# Side-chain swaps in a minibinder against a fungal cupin

A tryptophan on a beta strand was the landmark of this site, on a Cupin 2 conserved barrel domain-containing protein from leotiomyceta. The binder was an 82-residue miniprotein. All structures and binding effects here were computed, so treat them as reasonable guesses rather than measurements.

Target: MGQDPEREVRSWGFSRVFKWKDHAGAYYPPHHLTTHLILQGELTITYPDDPTPTKETFKTGSRLDVAANRRHEVWIGNEGCTYVIGE

Starting binder: GVSITVIRDANTTLSPLDIARRVRDAIEELGLDSDSYEFVVRDDGRILTVELDDERAEALRDRLHEVILDKLRGVRVTVTVN

Predicted starting complex, target first:
Amino acid sequence: MGQDPEREVRSWGFSRVFKWKDHAGAYYPPHHLTTHLILQGELTITYPDDPTPTKETFKTGSRLDVAANRRHEVWIGNEGCTYVIGE
Amino acid sequence: GVSITVIRDANTTLSPLDIARRVRDAIEELGLDSDSYEFVVRDDGRILTVELDDERAEALRDRLHEVILDKLRGVRVTVTVN
């Protein structure tokens, strides 16, 4: 019996949880604090407002938190990315 | 089951996650709150789909469409039995 990723994200304290799949090229405007548990594929994120430009790539099993109102850009590889969003 | 598709208009201010919240609310309002469905986003966030594998959803197709439209602005919604 595998672990239920939606239950895992709820256990982190997020009351609204969504199973989510993006195709390549997705971009989303800033939101409330959100968490992302990567289930399959890869997600690369940048924060254009940061003083030092960075790119970070997250893989299966990784947790990515995006602070409220933090402007970000998301790039999804050609195979897409499946993850659970918590907010 | 049913397939729910939401297409954002150029004028909409709703993010894909805003749309997902409201679609989830509509599903739950009708008692169809299975935790196993997935939101699939395409076309740089313009198109959001979810598949409900539930015979009750088929019977409630028109009602589901009505409730979803009531919760959203600046979108086009289709609900298709498959």

The binder's first helix lay over target F18 and W20, while its second strand paired with the target backbone at K19, K21 and H23. Each variant was compared with the reference, meaning the best design up to that point.

## 1. Y37P

Y37P appeared highly detrimental to predicted binding. Binder Y37, in the loop before strand 2, had only grazed target K19, yet the variant had no reliable docked pose. Proline restricts the backbone and lacks an amide hydrogen, so it may have disturbed the approach to the paired strand.

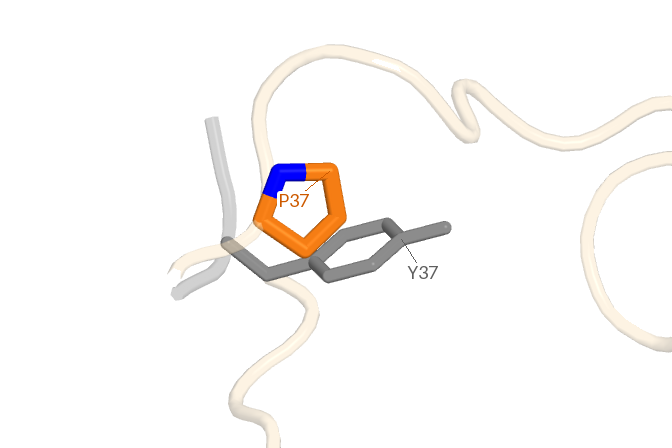
Y37P, with the old side chain in gray and the new in orange; target residues, blue in these close-ups, are too distant to appear here. Here and below, any dashes link polar atoms that lie close in one sampled model; only those that persist from model to model count as bonds in the text.

## 2. R42N

Probably, R42N left the binder holding the target less tightly. On binder strand 2, R42 had rested against target H23 and hydrogen-bonded to it. The variant could not be placed with confidence, perhaps because asparagine was too short to do the same.

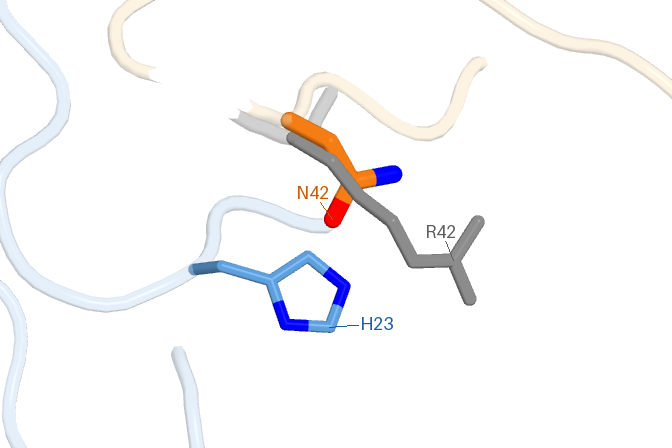
R42N beside target H23.

## 3. L17M/E38D

Variant L17M/E38D behaved as a severely compromised binder in the prediction, with no dependable pose. Binder L17, on helix 1, had sat against target F18, W20 and I85, and E38, on strand 2, against target K19 and K21. Methionine is more flexible than leucine and aspartate shorter than glutamate, but their effects could not be separated.

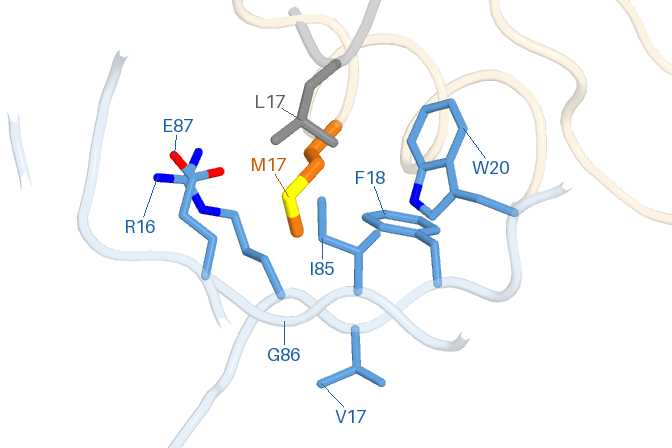
L17M amid target residues including F18, W20 and I85.

## 4. R21I

The R21I swap sharply reduced predicted affinity. From helix 1, binder R21 had lain along target R16 and F18 and formed a salt bridge with E87. No convincing pose remained. Isoleucine presumably lacked the reach and polar tip that suited this partly charged patch.

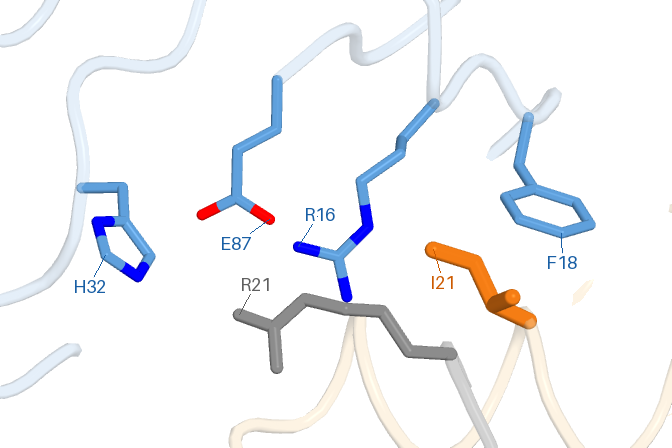
R21I with target R16, F18, H32 and E87.

## 5. D44N

D44N appeared beneficial to modelled binding and became the reference. Binder D44, in a loop, had brushed target A24 through Y27, and the neutral asparagine brushed only G25 and A26. These faint contacts did not explain the gain.

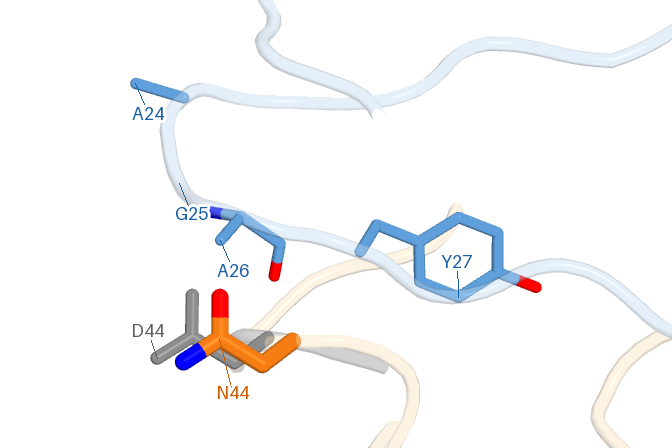
D44N near target A24, G25, A26 and Y27.

## 6. N44E

N44E probably left binding about as tight as before, and N44 stayed. Both side chains only skimmed target G25 and A26. Since glutamate restored the negative charge at no evident cost, charge removal alone was an unlikely explanation for the previous gain.

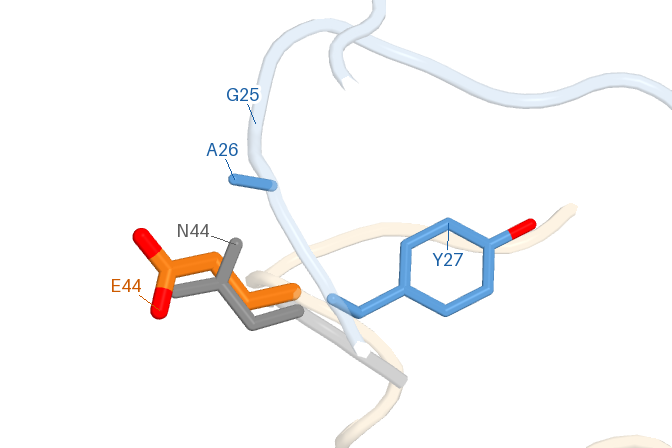
N44E near target G25, A26 and Y27.

## 7. L17V

Variant L17V was modelled as a much poorer binder. In the reference, binder L17 touched target F18, W20, I85 and E87, whereas with valine the docking was uncertain. Valine is shorter and less comfortable in a helix, and it likely could not reach into this patch.

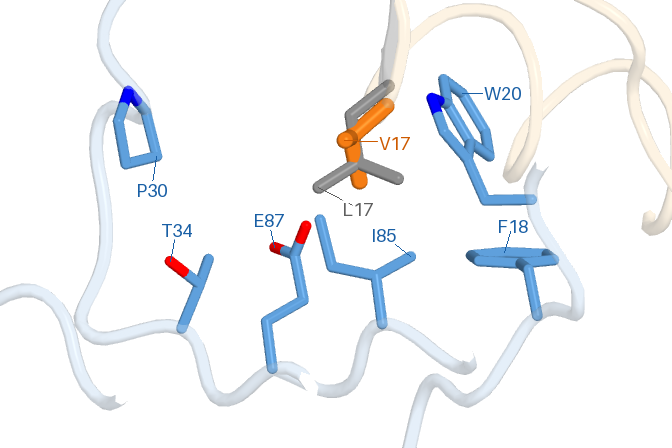
L17V facing target F18, W20, I85 and E87.

## 8. A20V

The A20V swap badly compromised predicted affinity, leaving no trustworthy pose. Binder A20 had pressed its methyl group against target F18 and W20. There was probably no room for a branched side chain between helix 1 and those rings.

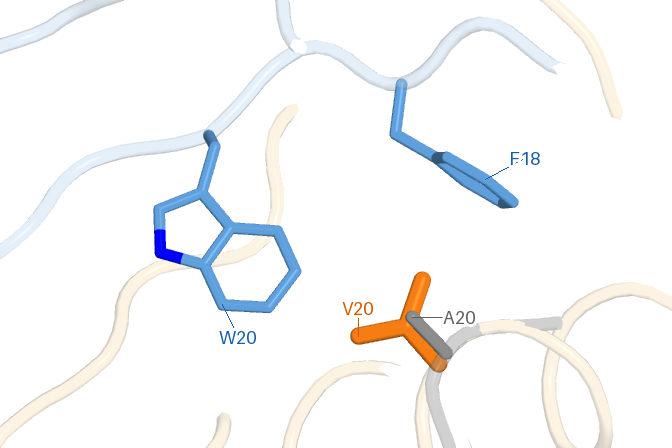
A20V against target F18 and W20.

## 9. R21W

R21W appeared detrimental to predicted binding. Tryptophan still covered target R16 and F18 but gave up the salt bridge to E87, and binder R24 lost its hydrogen bond to the target V17 backbone. New contacts from binder S36, Y37 and N44 did not compensate. Together with R21I, this suggested that greasy bulk was a poor substitute for arginine.

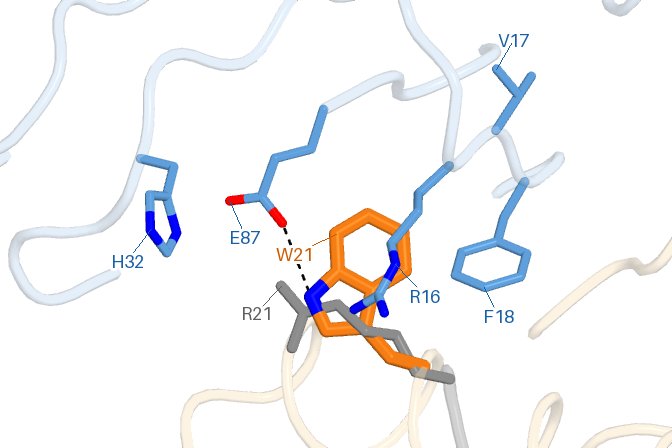
R21W with target R16, F18, H32 and E87.

## 10. L17A

In all likelihood, L17A left the binder gripping far less tightly. Alanine removed most of the side chain that had met target F18, W20, I85 and E87, and no credible pose emerged. As with valine, insufficient reach was a plausible cause.

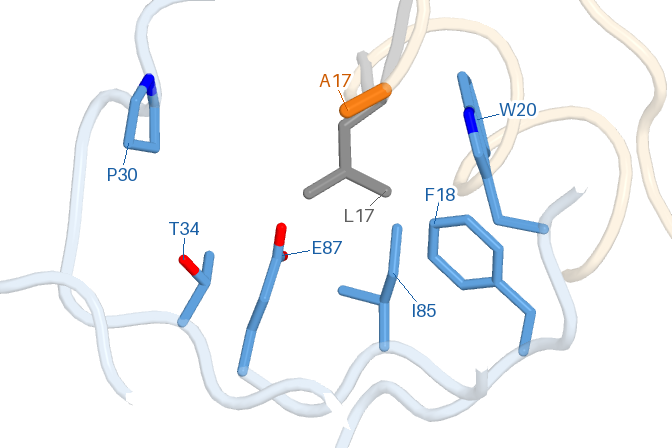
L17A facing target F18, W20, I85 and E87.

## 11. E38L/V41R

Variant E38L/V41R behaved as an improved binder in the model, and both strand 2 swaps were carried forward. Binder L38 kept the contacts with target K19 and K21 and added W20. R41 preserved valine's backbone pairing and W20 contact, while also reaching target Y27, forming a salt bridge with D22 and hydrogen-bonding to Y83.

Elsewhere, binder L48 met target W20 and binder D18 paired with target R16, although binder R21 lost its salt bridge. Arginine looked well matched to this acidic and aromatic corner, but neither swap was tested alone.

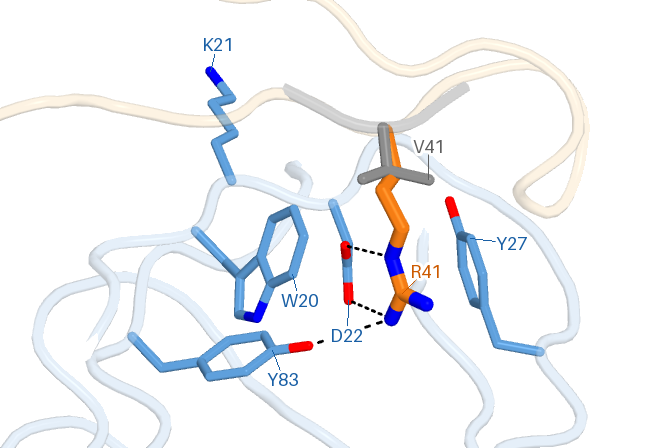
V41R with target W20, K21, D22, Y27 and Y83.

## 12. R24Q

The R24Q swap greatly boosted predicted affinity and gave the new reference. Binder R24, on helix 1, had sat near the like-charged target R10. Glutamine kept the F18 contact and the hydrogen bond to the V17 backbone, and added one to target R16.

Binder R21 also gained hydrogen bonds with target R16 and H32, while binder D18 lost its salt bridge. A neutral amide probably suited this arginine-rich area because it could bond without being repelled.

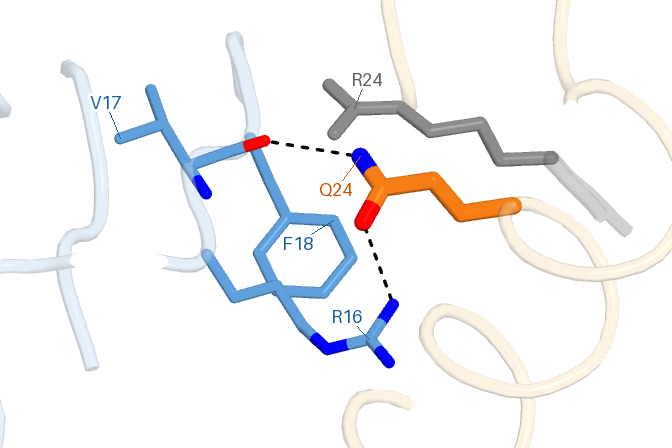
R24Q beside target R16, V17 and F18.

## 13. L17K

L17K appeared inconsequential for predicted binding, so leucine stayed. Binder L17 had been touching target F18 and W20, and lysine touched W20 and I85. Binder A20 and R21 slipped off target F18, while P16, S36 and V40 picked up contacts. Lysine's long, slender hydrocarbon stem may have stood in for leucine.

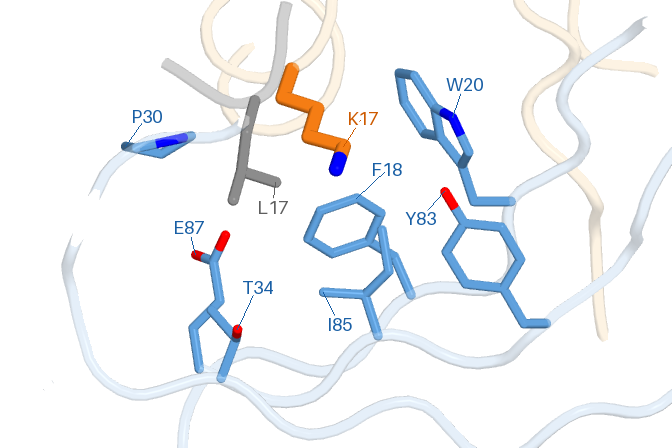
L17K amid target F18, W20, I85 and E87.

## 14. L17Y/R41F

L17Y/R41F probably left the binder attached far more weakly. Binder Y17 traded target F18 for Y28, P30 and I85 while keeping W20. Binder F41 touched target W20 and Y28 but lost the D22 salt bridge, the Y83 hydrogen bond and the backbone pairing with H23. Those polar losses looked costly, though either swap could have been responsible.

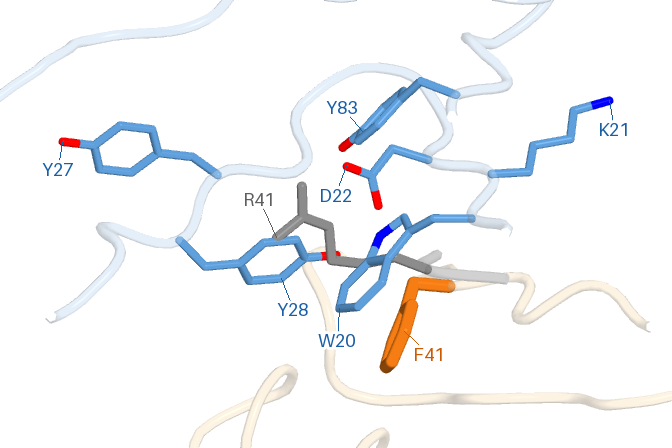
R41F with target residues including W20, D22, Y28 and Y83.

## 15. G45L

Variant G45L came out as a far weaker predicted binder, without a reliable pose. Binder G45 had made only glancing contact with target Y27. The loop may have needed a backbone shape that favors glycine, or leucine may have crowded the tyrosine.

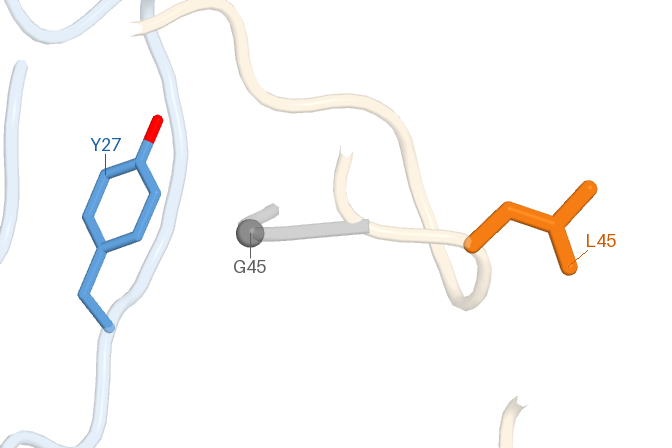
G45L laid onto the earlier design's pose, near target Y27.

## 16. L17F

The L17F swap cut predicted affinity heavily. Phenylalanine kept target F18 and W20 and added P30 and I85, but binder S15 lost target P30 and binder N44 lost its hydrogen bond to the target A26 backbone. The rigid ring may have nudged the binder out of position despite touching more of the target.

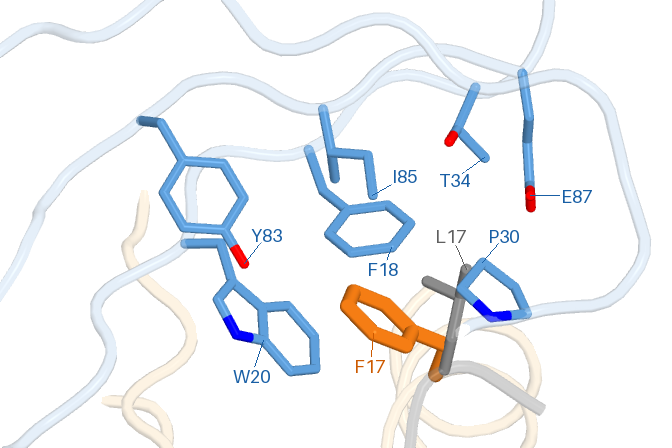
L17F amid target F18, W20, P30 and I85.

## 17. F39M

F39M appeared strongly detrimental to modelled binding. On binder strand 2, methionine retained phenylalanine's contacts with target F18 and W20 and its backbone pairing with K19 and K21, so the contacts did not explain the drop. A flat ring may simply have fitted those aromatics better.

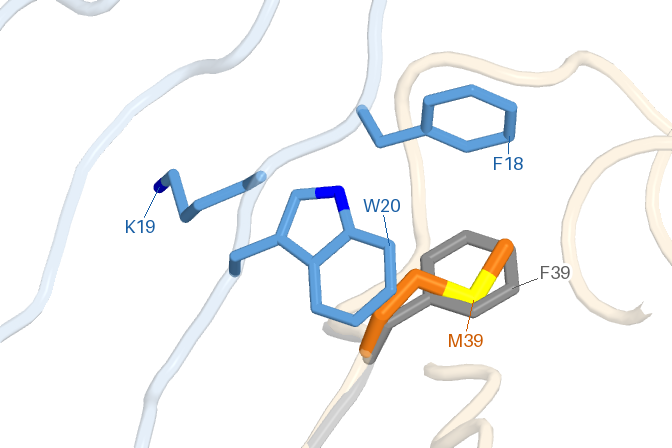
F39M against target F18, K19 and W20.

## The best design and what the target wants

Variant 12 was the best overall, carrying R24Q/E38L/V41R/D44N. It had a confidently modelled interface and was predicted to bind far better than the start.

Final binder: GVSITVIRDANTTLSPLDIARRVQDAIEELGLDSDSYLFVRRDNGRILTVELDDERAEALRDRLHEVILDKLRGVRVTVTVN

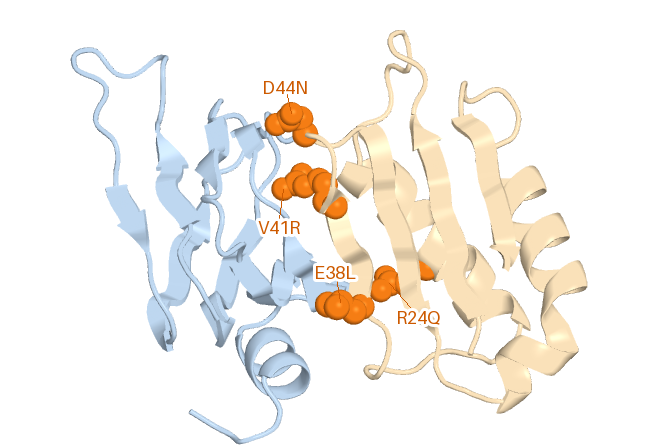
The final complex, with the target in pale blue, the binder in pale orange and the changed side chains as orange spheres.

The predictions favored a close fit around target F18 and W20, using a small alanine at binder position 20, phenylalanine at 39, and leucine or lysine at 17. Beside this core, binder strand 2 paired with the target backbone at K19, K21 and H23. Leucine at binder 38 and arginine at 41 were favored as a pair, with the arginine reaching target D22 and Y83.

Around the rim, the predictions preferred polar side chains: arginine at binder 21 toward target E87 and H32, neutral glutamine at 24 beside target R16, and arginine at 42 against target H23. Binder position 44 did better with asparagine or glutamate than with aspartate.

On the binder, the predictions argued against short or aromatic residues at 17, extra bulk at 20, hydrophobic replacements at 21 and the loss of the ring at 39. They also disfavored proline at 37 and leucine at 45, even though the original residues there hardly met the target.